Designing an antibody Fv against a DUF4258 protein

The target is a DUF4258 domain-containing protein from Burkholderiaceae: MTTNRDWEALIHKIAQGGGRVEFTDHAWKQMDARDISSSMAMDTLRNGRIIRPPQVNDATGETKCRMEHYCAGEEVRVVVAVTGTGANTAVVITAFTTSE

The starting binder is an Fv with heavy and light chains: VH: QVQLVQSGAEVKKPGSSVKVSCKASGGTSRFLMSGWVRQAPGQGLEWVGSVYLSDGETNYARKFQGRVTITADKSSNIAYMELTSLRFEDTAVYYCARREYEEVKNVRQPLLFSLTVWGQGTTVTVSS VL: QSALTQPPSASGSPGQSVTISCTGTYNKISRRLIASWYQQHAGKVPKLMIFEDNNRPSGVPDRFSGSKSGNTASLTVSGLQAEDEADYYCSSKPSKKRVTVFGGGTKLTVL

Numbering is sequential along each chain. Binder residues are marked heavy or light; all others are the target's. The largely helical site combines hydrophobic V21, F23, W28 and M42 with charged D25, K29, D32 and D35 and a run of serines, S37 to S39. Every structure and outcome here comes from computation rather than measurement. Each design is compared with the parent sequence, the best one so far.

1. Problem: Heavy E100, in CDR-H3, has no lasting target contact. How does binding shift, if at all, with heavy E100G? Solution: Predicted binding shifts upward, and the edit is kept. Glycine makes no lasting contact either, while heavy Y101 loses a hydrogen bond to the F23 backbone and light K96 loses a salt bridge to target E100. The contacts do not explain the gain.

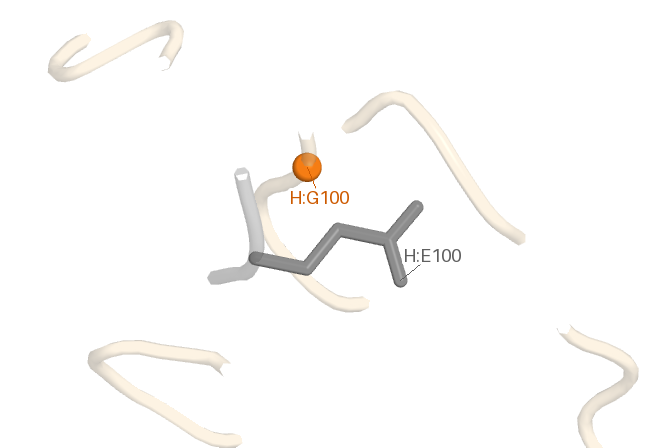
Heavy E100G, with the old side chain gray and the new orange; target residues, blue in these close-ups, are too distant to appear here. Dashes in these pictures mark polar contacts in a single prediction; the text counts only contacts that most of the models share.

2. Problem: Light R98, in CDR-L3, forms a salt bridge with D32. If light R98P were made, would binding suffer? Solution: No, it is predicted to hold steady, and the parent sequence stays. Proline only grazes D32, but heavy F113 now meets D35 and light R32 meets M40, perhaps offsetting the lost charge pair.

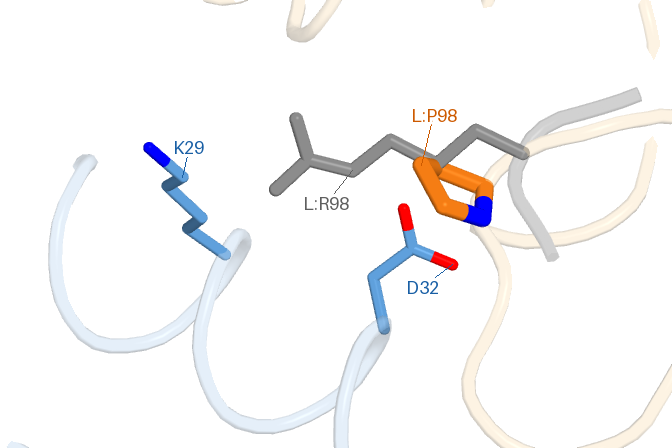
Light R98P, with target K29 and D32.

3. Problem: Heavy R108, in CDR-H3, lies near R20, another positive charge. Would heavy R108L make the binder better? Solution: Probably not; the prediction looks unchanged, and the edit is dropped. Leucine removes the charge conflict, and its backbone hydrogen-bonds to that of V21. The repulsion may have cost little to begin with.

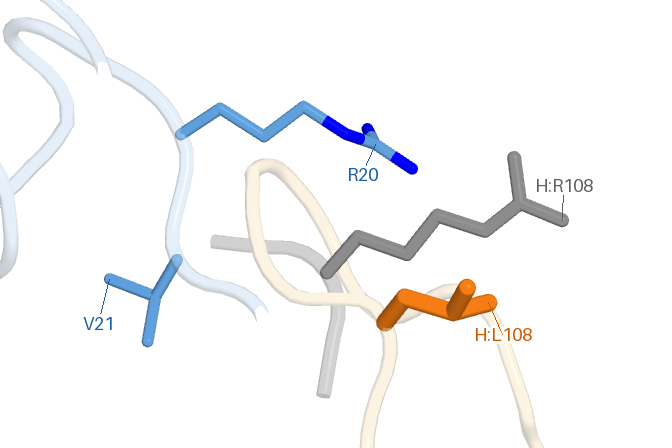
Heavy R108L, with target R20 and V21.

4. Problem: Heavy N106, in CDR-H3, brushes G17 and G19. Does heavy N106G strengthen the binder's hold? Solution: No, modelled binding stays roughly where it was, so asparagine remains. Glycine has no lasting contact, while heavy S54 gains one with D25 and heavy F113 with D35. The asparagine seems to contribute little here.

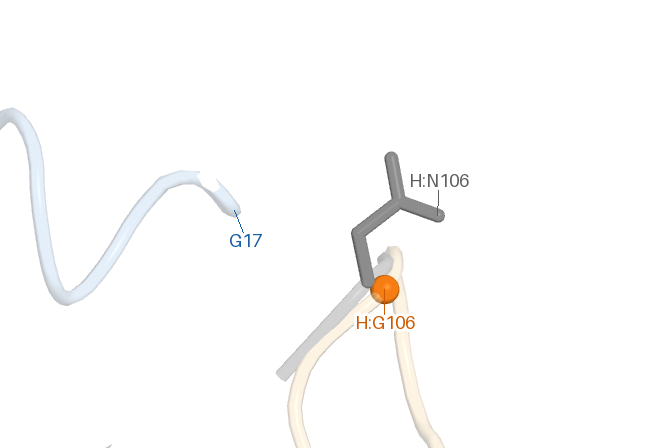
Heavy N106G, with target G17.

5. Problem: Heavy V107, in CDR-H3, rests against V21 and M42. In CDR-L3, light S95 and the backbone of light K96 hydrogen-bond to D35. How does binding respond to heavy V107Q, light S95P and light K96G together? Solution: Computed binding rises, and all three edits join the parent sequence. Glutamine keeps the packing and adds hydrogen bonds to the backbones of I14, G19 and V21. Light P95 only skims D35, while light G96 keeps the backbone bond. Glutamine's longer reach and amide tip plausibly suit exposed backbone, but no single edit can take the credit.

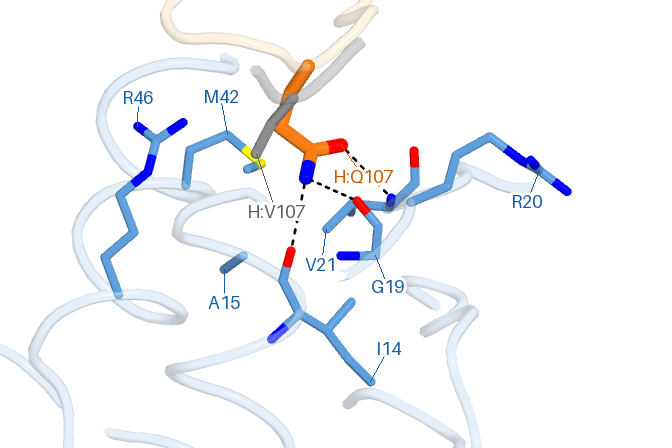
Heavy V107Q, with target residues including I14, G19, V21 and M42.

6. Problem: Light I34, in CDR-L1, scarcely reaches D35 and S37. Would light I34Y hurt binding? Solution: No, it is expected to hold steady, and the parent sequence stands. Tyrosine lies against both residues and hydrogen-bonds to the D35 backbone. Added contacts need not bring a gain, possibly because burying polar groups also costs them their water.

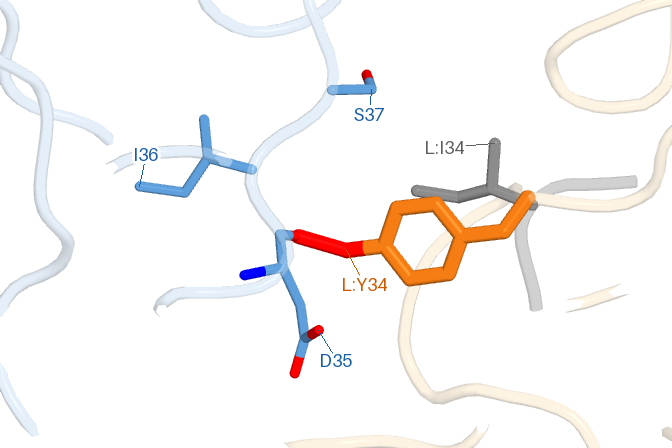
Light I34Y, with target D35, I36 and S37.

7. Problem: Heavy D55, in CDR-H2, forms a salt bridge with K29. In CDR-H3, heavy P110 nestles against F23, W28 and S38, its backbone bonding to S38, while heavy F113 covers D35, I36 and S37. Would heavy D55S, P110S and F113R improve the binder? Solution: Probably not; the prediction looks far worse, and all three are discarded. The binder shifts on the target. Heavy S55 hydrogen-bonds to K29 without the charge pairing, heavy S110 hardly reaches V21, F23 or W28, and heavy R113 finds no lasting partner. Lost packing and the lost salt bridge are likely causes, though their shares are unknown.

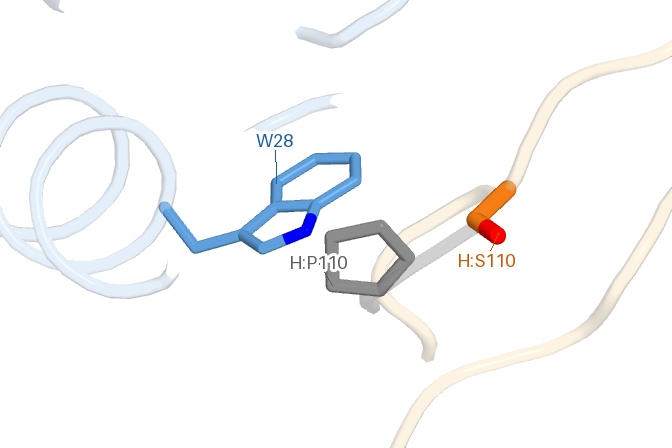
Heavy P110S, with target W28 and the old binder laid onto the new pose.

8. Problem: Heavy R108 now just grazes V21. Does heavy R108F tighten the hold? Solution: No, predicted binding stays about level, and arginine remains. Phenylalanine also merely grazes V21. Together with the leucine result, this suggests that the side chain here matters little.

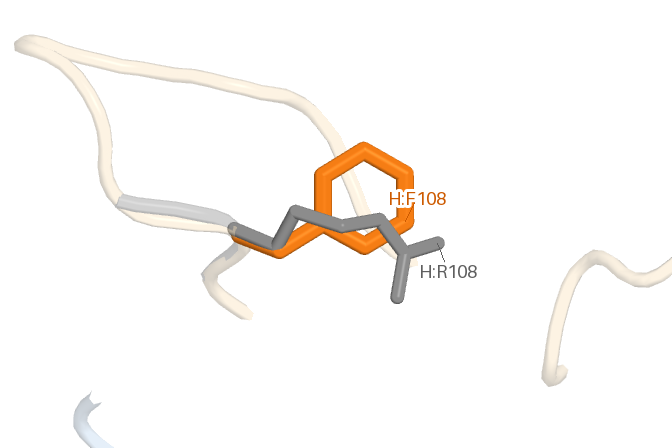
Heavy R108F, with no target residue near enough to draw.

9. Problem: Light R32, in CDR-L1, lies against E74 in a salt bridge. Does binding move either way with light R32Y? Solution: Modelled binding hardly moves, and the edit is set aside. Tyrosine settles against D35, while neighbouring light R31 takes over the E74 salt bridge, which may cover the loss.

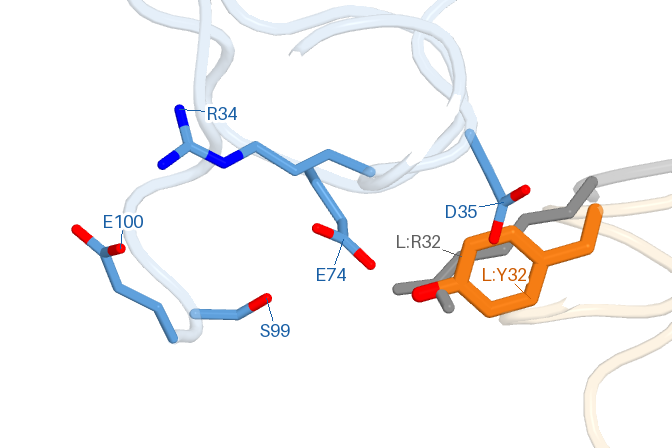
Light R32Y, with target residues including R34, D35 and E74.

10. Problem: Heavy R99, in CDR-H3, forms a salt bridge with D32. If heavy R99P were made, would binding suffer? Solution: No, it is actually predicted to improve, and this design becomes the parent sequence. Proline has no lasting target contact, but heavy Y52 gains packing against D32, heavy D55 against K29, and the heavy V104 backbone hydrogen-bonds to R46. Proline restricts the backbone, so it may favor a loop shape that seats other residues better.

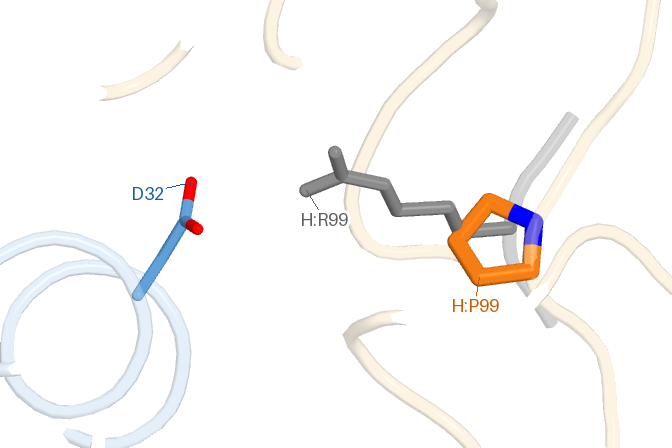
Heavy R99P, with target D32.

11. Problem: Heavy L112, in CDR-H3, sits against W28 and M31. Would heavy L112A make a better binder? Solution: Probably not; computed binding looks worse, so leucine stays. Alanine contacts D32 instead, and is probably too short to fill the hydrophobic space by W28 and M31.

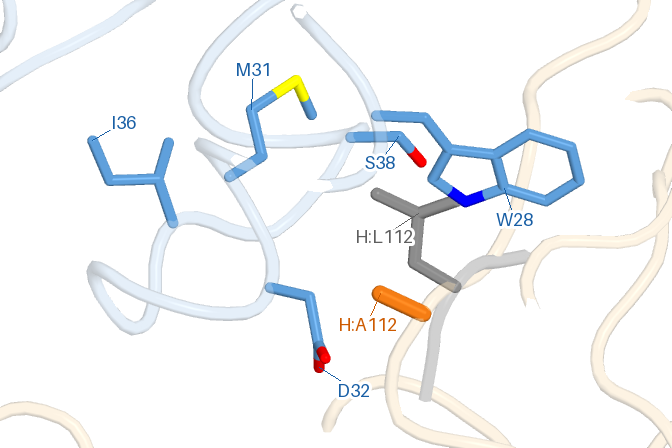
Heavy L112A, with target residues including W28, M31 and D32.

12. Problem: Heavy L32, in CDR-H1, presses against W28 and D32. Does heavy L32G strengthen binding? Solution: No, predicted binding gets weaker, and the edit is dropped. Glycine only brushes D25 and W28, and heavy R30 loses its contacts with F23, D25 and W28. New contacts elsewhere do not compensate. Leucine likely both covers W28 and helps position its own loop.

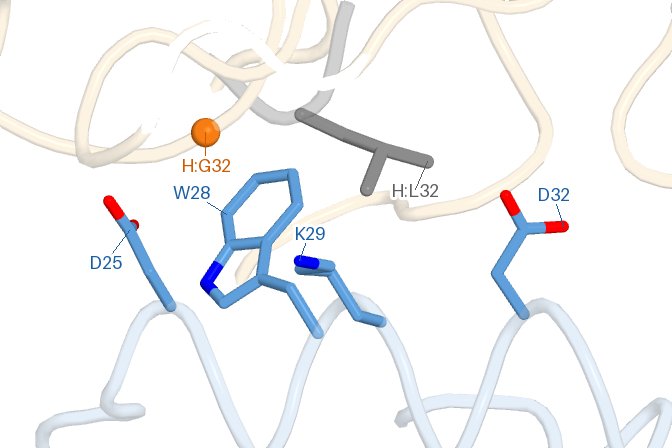
Heavy L32G, with target D25, W28, K29 and D32.

13. Problem: Light T100, in CDR-L3, has no lasting target contact. How does binding shift, if at all, with light T100L? Solution: The prediction shows no real shift, and threonine stays. Light I34 gains contact with S37, but leucine itself remains off the target, which probably explains the tolerance.

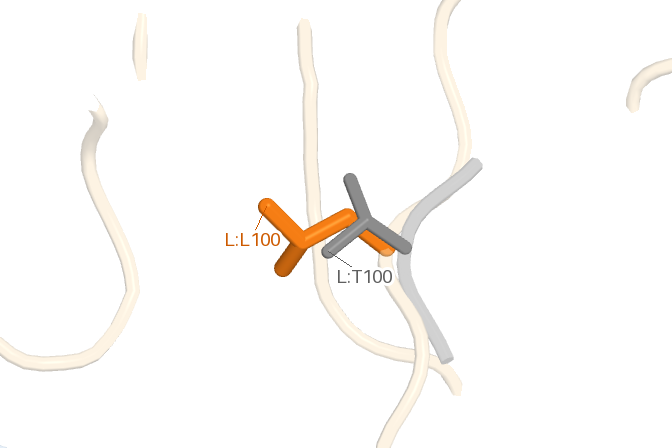
Light T100L, with no target residue near enough to draw.

14. Problem: In CDR-H3, heavy Q109 lies against S38 and M42 and hydrogen-bonds to S39, while heavy L111 has no lasting contact. Light I34 skims D35 and S37. Would binding suffer with heavy Q109M, heavy L111V and light I34Y? Solution: Yes, it is predicted to suffer, and none is kept. Methionine retains the packing but loses the S39 bond, valine grazes S38, and tyrosine meets S37 and M40. Some heavy-chain packing around W28 and D32 also disappears. Light I34Y alone is neutral in an earlier parent sequence, so suspicion leans toward the heavy edits, without singling out either.

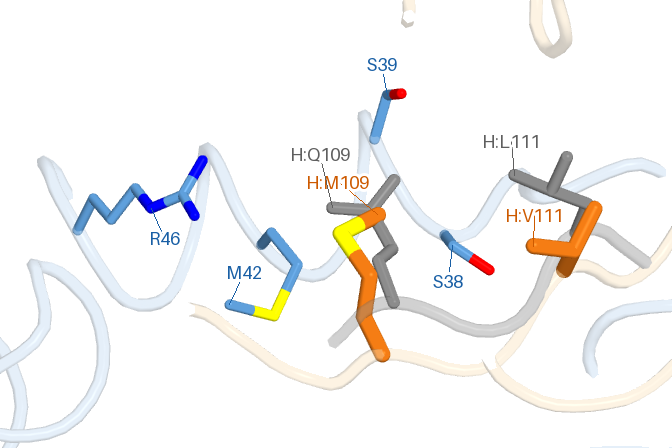
Heavy Q109M and heavy L111V, with target S38, S39, M42 and R46.

15. Problem: Heavy F31, in CDR-H1, brushes W28, and light R31, in CDR-L1, brushes A72. Heavy Q107 rests on V21 and M42 and bonds to the I14, G19 and V21 backbones. Would heavy F31Y, heavy Q107V and light R31N make the binder better? Solution: Probably not; modelled binding looks worse, and the parent sequence stands. Tyrosine still only brushes W28, and asparagine has no lasting contact. Valine fits against A15, V21 and M42 but cannot supply the amide's hydrogen bonds. This agrees with design 5 in suggesting that glutamine helps, although neither design isolates it.

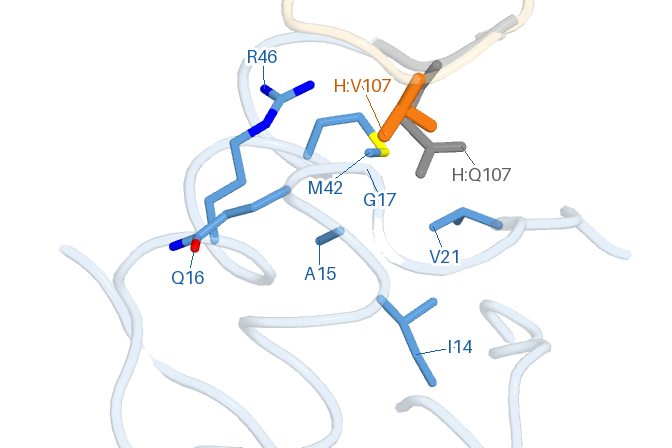
Heavy Q107V, with target residues including I14, A15, V21 and M42.

The best overall is design 10, carrying heavy R99P, E100G and V107Q with light S95P and K96G. It is predicted to bind far better than the start, with a confidently modelled interface.

Its sequence is: VH: QVQLVQSGAEVKKPGSSVKVSCKASGGTSRFLMSGWVRQAPGQGLEWVGSVYLSDGETNYARKFQGRVTITADKSSNIAYMELTSLRFEDTAVYYCARPGYEEVKNQRQPLLFSLTVWGQGTTVTVSS VL: QSALTQPPSASGSPGQSVTISCTGTYNKISRRLIASWYQQHAGKVPKLMIFEDNNRPSGVPDRFSGSKSGNTASLTVSGLQAEDEADYYCSSKPPGKRVTVFGGGTKLTVL

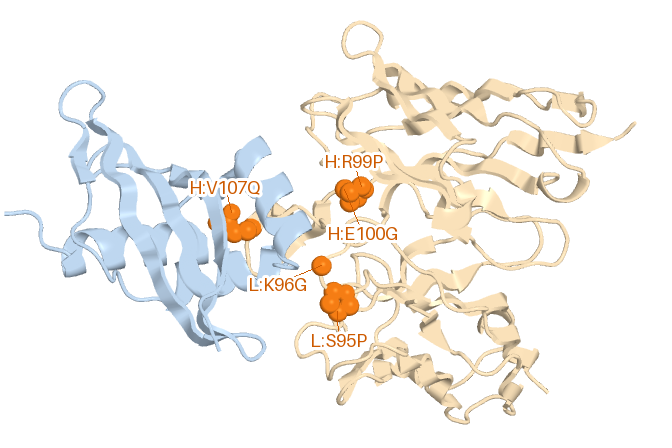
The final complex, with the target pale blue, the binder pale orange and side chains that differ from the start as orange spheres.

The predictions favor hydrophobic cover around W28. Leucines at heavy 32 and 112 have the clearest support, since shortening either alone weakens predicted binding. Heavy P110, against F23 and W28, and aromatic heavy F113, over D35 to S37, also look worth keeping, on the evidence of combined edits.

Around that core, the models favor matched polar groups: glutamine at heavy 107 for exposed target backbone, glutamine at heavy 109 for S39, acidic heavy D55 and E57 for K29, and basic heavy R30 and light K93 for the target's aspartates. None of these is tested alone. At the base of CDR-H3, proline at heavy 99 and glycine at heavy 100 are preferred to the original charged residues, despite making no lasting target contact.

The predictions discourage trimming the hydrophobic core or trading bonded amides for nonpolar side chains. They give little reason to add hydrophobic bulk at heavy 108, light 34 or light 100, or to assume that every salt bridge must be preserved.